# Fitting a minibinder to a bacterial inosine/xanthosine triphosphatase

A phenylalanine on a strand marks this site on the target, a bacterial inosine/xanthosine triphosphatase. Beside it runs a helix bearing both charged and hydrophobic side chains. The binder has 67 residues and meets the site with two helices. All structures and binding outcomes here are computed predictions, not measurements.

Target sequence: MDIYIASENPAKVAAVKQLFRPEDHYNVIAKPVSSGVSAQPGSEEETLKGAVNRAHTLVHQFGAPVGIGLEGGITELGGVMYLCNWGALAVESGAFFTAGGARIPLPDEVSVLIKKGEELGDVIDQYASRSGVRYREGTVGVLTGGAVTRDDMFAHVVKLLFGQWKRNL

Starting binder: HDDDDDDSRRSSDSQMLLEMAQEYMQQAEEIMERAGGSGLSEKDRRVVAVAMNIAQFFLRLYLRSQQ

Backbone model:
């Protein structure tokens, strides 16, 4: 069965391949699909919208039997910025599922610079340098010292989507 | 100059949910109009079902955000 992922991003592709294995007769196909939202979504709603748009486009425009959209973003809780992610899984038969992933607060010095309009990747690279963190792959990796990777965050979301879908087969 | 946008941002995020519901509903309506009175093909029926499920999902989120 062909499983489409709406990105060529290695972390997102790897996350889907972790759950949809060839030995279980899945074939993962990456298609670059726009999210219809900003490159760095700034709310739960915008992040979720990006994930849903991606999944829907795979089914509607590419004829995918199953389309997966994954989106990372930033949200606020009580004035504190959090890194977040969302995913959506759309099935050609009409089924549709969503899942939210882990949340991790951004350090205040990171949040201040993001509010000034600086790019998260650049800010996190600087933060990692000042803090002596050697793991530099993705924001969550920097903030956890490699304990949780960008791949891990998306893989958890994919697992939640897979479980919901399988339970409704 | 304007740094008090938190309420505007939440209202804008809530409005985004309603707009998403409307966009997906309109996609479903356009497919149904294309079919006219002759009925939907199996493929078009599936596409309408997905779009309507997404529309309902965003509408529900919007309505809850107003409570």
């Amino acid at each position: 069965m062909d499983i489409y992922i709406a990105s060529e991003n290695p972390a997102k592709v790897a996350a889907v391949k972790q759950l949809f294995r060839p030995e279980d007769h899945y074939n993962v196909i990456a298609k670059p699909v726009s999210s219809g939202v900003s490159a760095q979504p700034g709310s739960e709603e915008e992040t979720l919208k990006g994930a849903v748009n991606r999944a829907h486009t795979l089914v509607h425009q590419f004829g995918a039997p199953v389309g997966i959209g994954l989106e990372g973003g930033i949200t606020e809780l009580g004035g504190v910025m959090y890194l977040c992610n969302w995913g959506a899984l759309a099935v050609e038969s009409g089924a549709f599922f969503t899942a939210g992933g882990a949340r991790i607060p951004l350090p205040d010095e990171v949040s201040v610079l993001i509010k000034k309009g600086e790019e998260l990747g650049d800010v996190i690279d600087q933060y990692a340098s000042r803090s002596g963190v050697r793991y530099r792959e993705g924001t969550v990796g920097v903030l956890t010292g490699g304990a949780v990777t960008r791949d891990d965050m998306f893989a958890h979301v994919v697992k939640l989507l897979f479980g919901q879908w399988k339970r409704n087969l | 100059h304007d740094d008090d946008d938190d309420d505007s941002r939440r209202s804008s995020d809530s409005q985004m949910l309603l707009e998403m519901a409307q966009e997906y509903m309109q996609q479903a309506e356009e497919i149904m109009e294309r079919a006219g009175g002759s009925g939907l093909s199996e493929k078009d029926r599936r596409v309408v079902a997905v779009a309507m499920n997404i529309a309902q999902f965003f509408l529900r989120l919007y309505l809850r955000s107003q409570q």

Every substitution is in the binder, and each mutant is compared with the parent sequence, meaning the best design up to that point.

## The E45 edge and the F96 patch

Binder D13 hydrogen-bonds to target S43 and lies against the like-charged E45, while binder F58 touches target L48 and V52. What do D13E and F58Y do together? The mutant scores level with the parent sequence and is not kept. E13 loses the hydrogen bond but stays beside E45, and Y58 touches only V52, so these lost contacts appear to cost little.

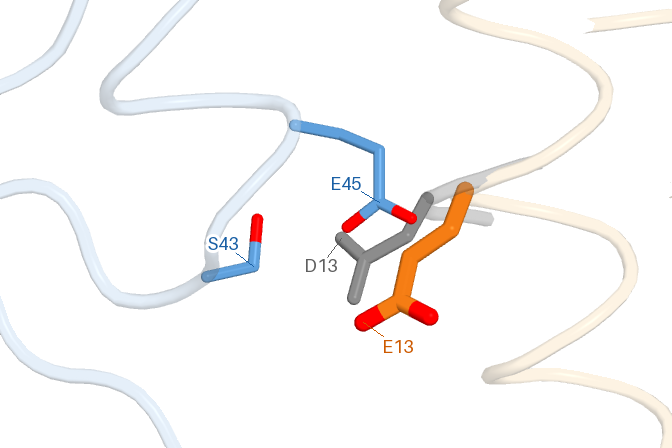
D13E beside target S43 and E45, with the old side chain in gray, the new one in orange and the target in blue. Only one of the repeated predictions is pictured each time, with dashes for its possible hydrogen bonds; some don't hold up in repeat predictions, and the text doesn't count them.

Binder L17 rests against target E45. How does L17V fare? Predicted affinity is essentially unchanged, and leucine stays. Valine still reaches E45, suggesting that a smaller hydrophobic side chain is enough here.

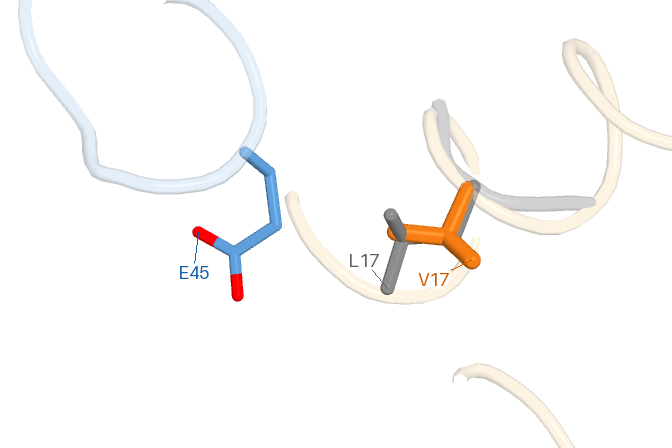
L17V next to target E45.

Binder I54 contacts target V52, H56 and F96. What happens when I54V accompanies D13E, at the position facing S43 and E45? The pair is expected to reduce affinity and is dropped. E13 touches S43 without hydrogen-bonding, and V54, one carbon shorter than isoleucine, no longer reaches H56. Since D13E was tolerated alongside F58Y, the shortened side chain at 54 is the likelier cause.

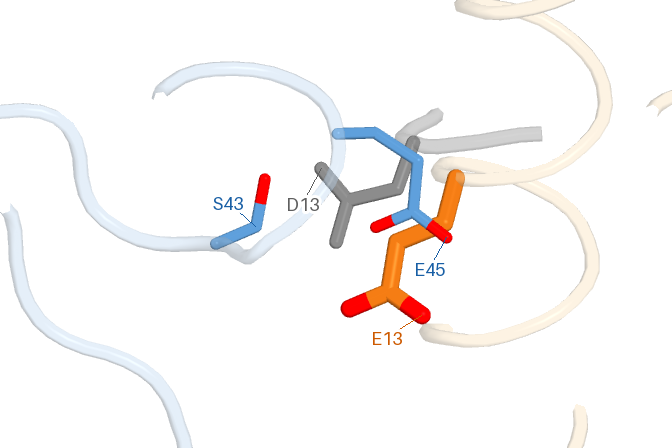
D13E with target S43 and E45.

Binder F57 lies against target L48, F96 and T98, sharing F96 with binder I54. What follows from I54L with F57W? This mutant scores below the parent sequence, and the model cannot place it reliably on the target. Different branching or a larger ring may disturb a close fit around F96, though the two effects cannot be separated.

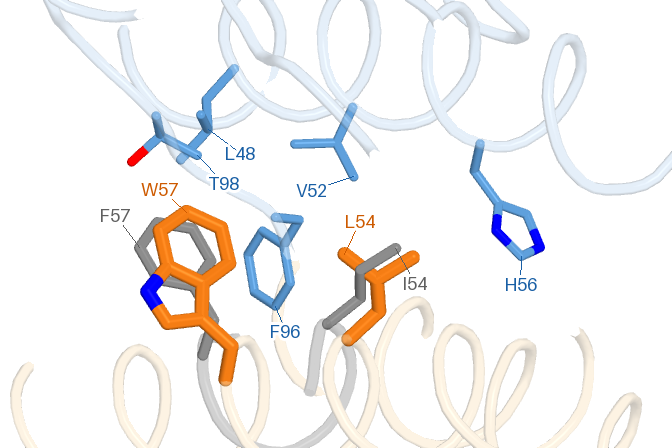
F57W and I54L among target L48, V52, H56, F96 and T98.

What does L17F do to the contact between binder L17 and target E45? It is expected to reduce affinity, so leucine remains. The ring still touches E45, but binder D13 loses its hydrogen bond to target S43 and binder F58 loses target L48. Where valine fits, a bulky ring may nudge the binder out of position.

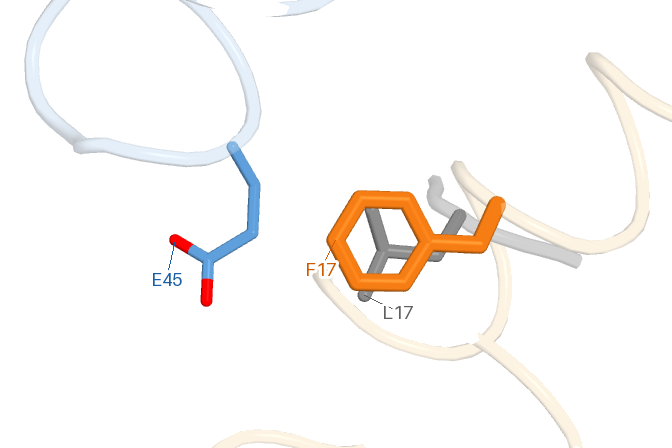
L17F against target E45.

## Around H56, V59 and H60

Binder V47 touches target H60. What is the effect of V47L? The substitution is expected to enhance affinity and joins the parent sequence. L47 contacts target V59 instead, and binder M16 picks up target E45. The longer side chain probably benefits from reaching a fully nonpolar partner.

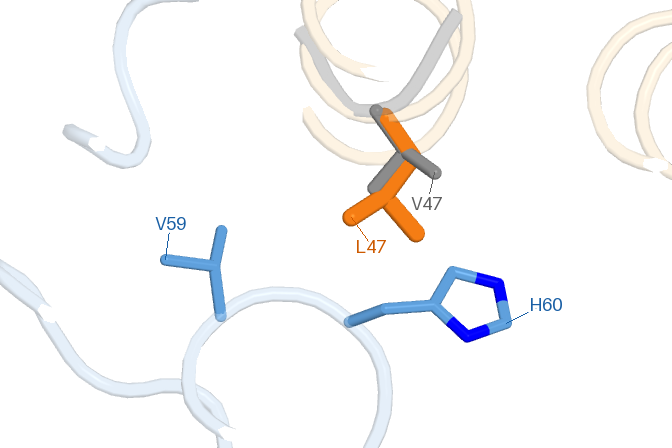
V47L near target V59 and H60.

Binder V50 touches only target G94, and binder D2, in a loop, has no lasting target contact. How do D2F and V50L compare? The mutant scores above the parent sequence, and both substitutions are carried forward. F2 makes no stable contact either, whereas L50 keeps G94 and adds H56, V59 and A90. Filling the space between the target's helix and strands is the plausible explanation, although V50L is not tested alone.

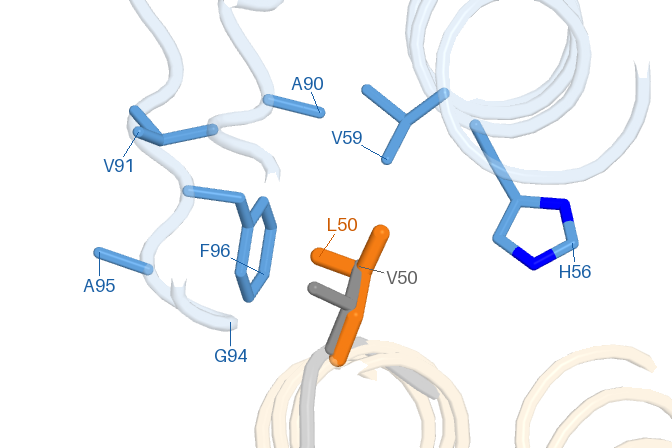
V50L amid target H56, V59, A90, G94 and neighboring strand residues.

## Along the target helix

Binder M20 touches target K49, and binder I31 touches target H60. Binder Y24 hydrogen-bonds to target N53 and leans on H56, while binder R9 has no steady partner. What comes of R9T, M20I, Y24K and I31M? They leave predicted affinity about where it was, and none is kept. I20 and M31 retain their partners, T9 has none, and K24 hydrogen-bonds to both N53 and H56 of the target. Binder M16 and R46 lose some packing, which may offset the added bond.

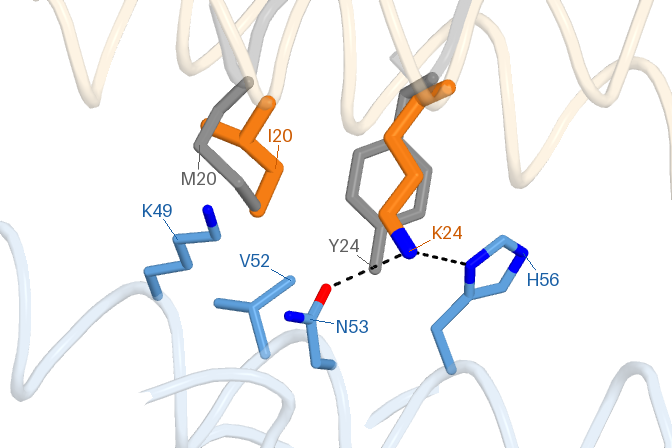
Y24K and M20I facing target K49, V52, N53 and H56.

Binder D13 has both a hydrogen bond to target S43 and an acidic neighbor in E45, while binder M32 has no regular contact. Where do D13A and M32K leave the design? It ties with the parent sequence, which stands. A13 still touches E45, and K32 finds no partner. Removing the charge repulsion may simply balance losing the hydrogen bond.

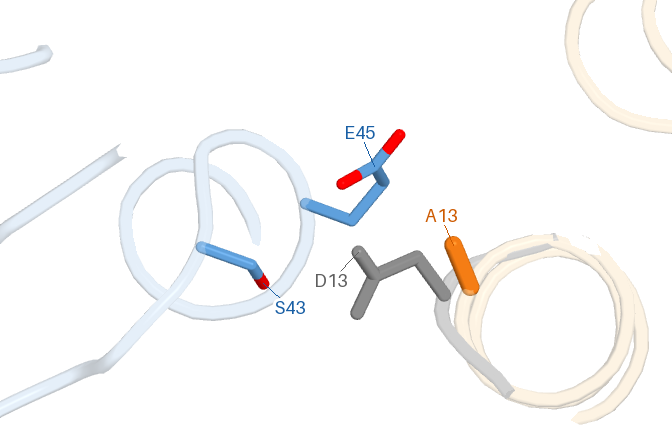
D13A beside target S43 and E45.

Binder M16 spans target E45, E46 and K49. What if M16L is paired with D13A, at the S43 and E45 contact? No appreciable change in affinity is expected, and neither is adopted. A13 touches only E45, and L16 keeps methionine's partners. Either hydrophobic side chain can apparently lie along the carbon stems of these charged residues.

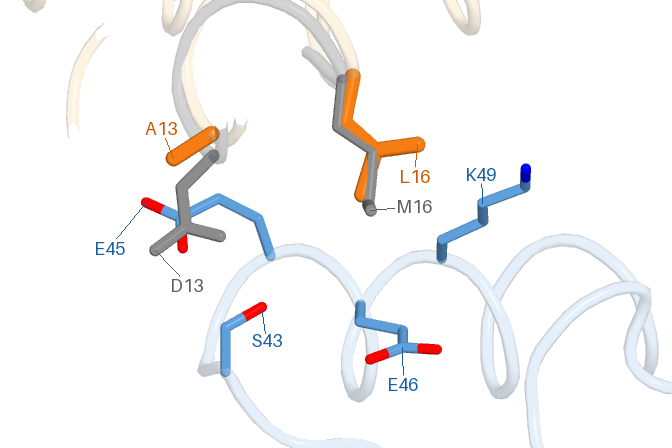
M16L and D13A with target S43, E45, E46 and K49.

Binder F58 meets target L48 and V52, and binder H1 has no persistent contact. What do H1S and F58W bring? The mutant scores about the same as the parent sequence and is set aside. S1 remains unengaged, while W58 adds target K49. There seems to be room for the larger ring, but the extra contact brings no evident gain.

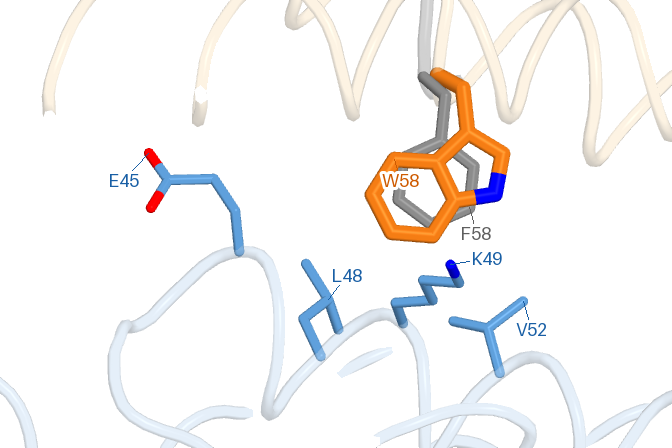
F58W near target E45, L48, K49 and V52.

## Across both binder helices

Binder L17 and M20 touch target E45 and K49, respectively. Binder L50 sits among target H56, V59, A90 and G94, and binder F58 covers L48 and V52. What is the result of L17I, M20K, L50R and F58E? The mutant scores far below the parent sequence, with no dependable binding arrangement. Charges at 50 and 58 would be costly to bury in largely nonpolar surroundings, and K20 could repel K49, but no single substitution can be blamed.

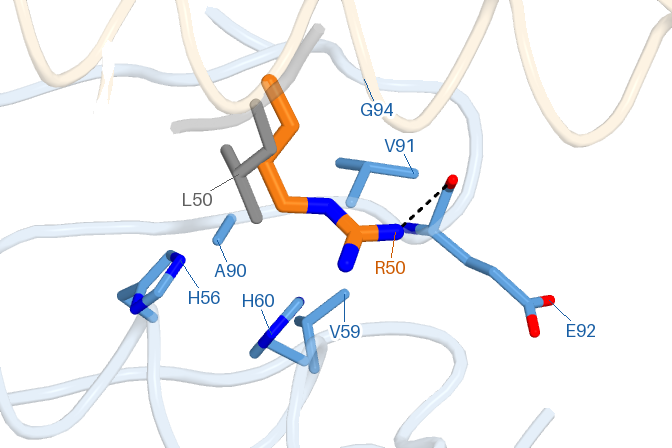
L50R with target H56, V59, H60, A90, V91, E92 and G94.

Binder Q27 only grazes target H56 and H60. Binder M16 lies along target E45, E46 and K49, binder F58 meets L48 and V52, and binder H1 has no steady partner. How do H1S, M16L, Q27I and F58W perform together? They are expected to enhance affinity, and all enter the parent sequence. I27 settles against H56, L16 keeps the same partners, W58 adds K49, and S1 stays free. The other three substitutions appeared in neutral mutants, which points to hydrophobic packing by I27, although the combination could be what matters.

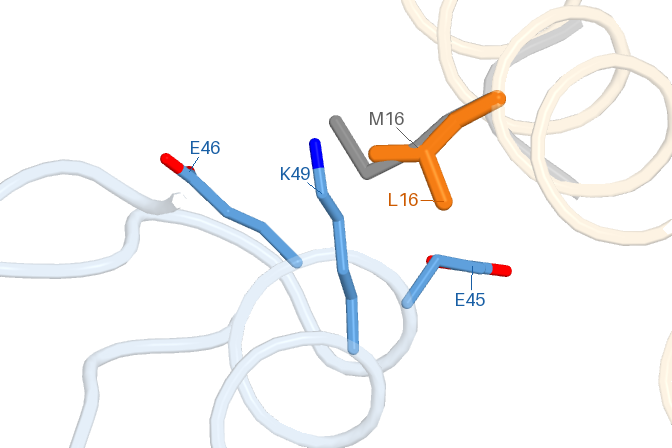
M16L alongside target E45, E46 and K49.

Binder L17 touches target E45, and binder Y24 engages target N53 and H56. Binder I54 and F57 cover the patch around target F96. What do L17S, Y24F, I54E and F57P produce? The set is expected to reduce affinity sharply, and no trustworthy complex emerges. Several causes are plausible: glutamate puts a charge against hydrophobic residues, proline disrupts helices, phenylalanine lacks tyrosine's hydrogen-bonding hydroxyl, and serine offers little to pack with.

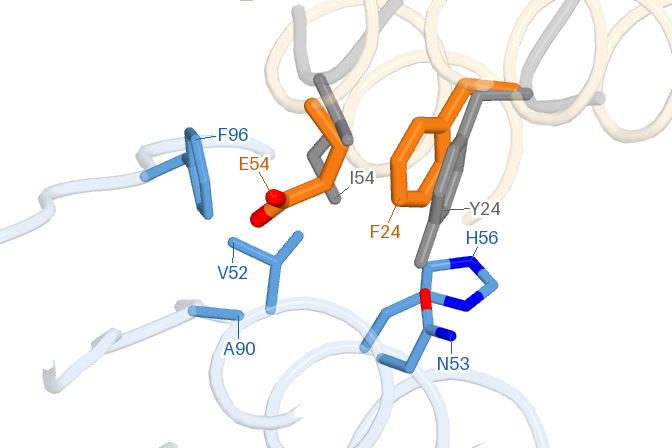
I54E and Y24F, overlaid on the earlier design's pose, with target V52, N53, H56, A90 and F96.

Binder R9 now hydrogen-bonds to the backbone of target G42. Binder L16 touches target E45, E46 and K49, binder L17 touches E45, and binder A49 brushes target G94. What about R9Q, L16F, L17R and A49Q? The mutant scores below the parent sequence and is discarded. R17 forms a salt bridge with E45, while F16 and Q49 keep the earlier contacts. However, Q9 loses the hydrogen bond and binder W58 loses target V52. Those losses, perhaps reflecting added bulk at 16 and 17, may outweigh the salt bridge.

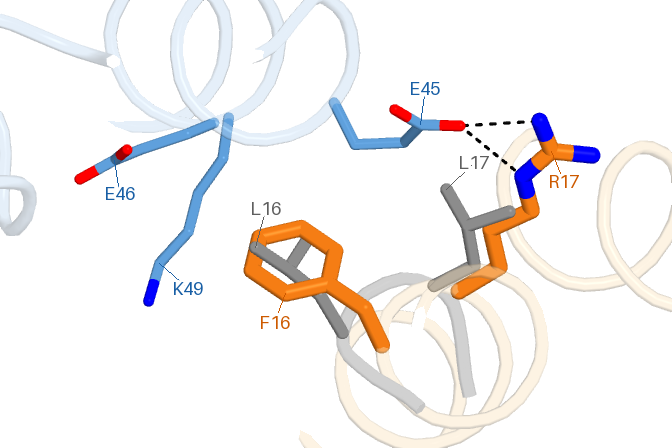
L16F and L17R facing target E45, E46 and K49.

Binder M20 touches target K49, binder L50 fills the space by V59 and A90, and binder I54 and F57 meet F96. How does a mutant with M20K, L50R, I54L and F57A fare? It scores far below the parent sequence and cannot be positioned with confidence. Alanine removes the ring that covered L48, F96 and T98, and the other substitutions all appeared in earlier low-scoring mutants. Lost packing and poorly placed charge probably act together.

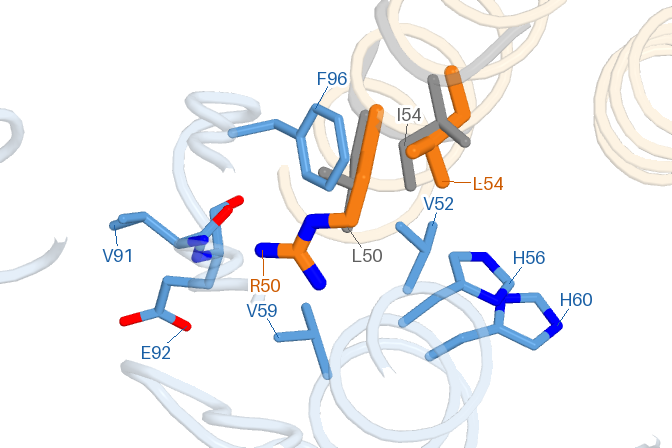
L50R and I54L, overlaid on the earlier design's pose, with target V52, H56, V59, H60, V91, E92 and F96.

## The whole interface

The best design carries H1S, D2F, M16L, Q27I, V47L, V50L and F58W. It scores far above the starting binder, and its interface is predicted with confidence.

Final binder: SFDDDDDSRRSSDSQLLLEMAQEYMQIAEEIMERAGGSGLSEKDRRLVALAMNIAQFWLRLYLRSQQ

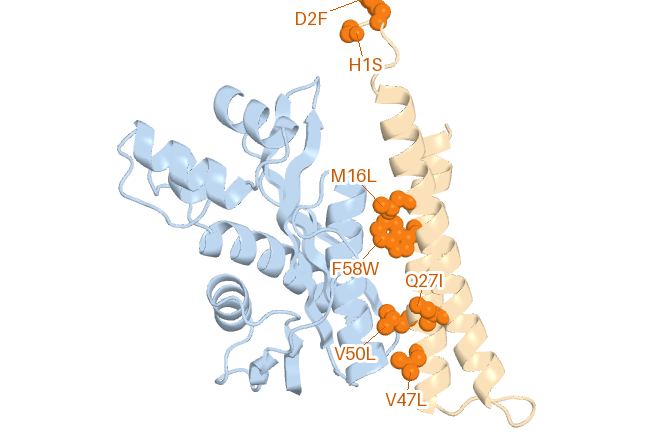
The final complex, with the target in pale blue, the binder in pale orange and the side chains that differ from the start as orange spheres.

The predictions favor a closely fitted hydrophobic face on the binder's second helix. That means leucine at 47 for target V59, leucine at 50 between H56, V59, A90 and G94, isoleucine at 54 and phenylalanine at 57 over F96, and an aromatic ring at 58 by L48 and V52.

On the first helix, they favor medium-sized hydrophobic residues at 16, 17 and 20 along target E45, E46 and K49, and probably isoleucine at 27 against H56. Position 13 is permissive. The final model also holds hydrogen bonds from binder Y24 to target N53, and from binder R9 and N53 to the backbone of target G42 and G94, respectively.

The predictions disfavor a bulky ring at 17. From combined substitutions, they also argue against charge at 50, 54 or 58, reshaping the side chains at 54 and 57, and proline in the second helix.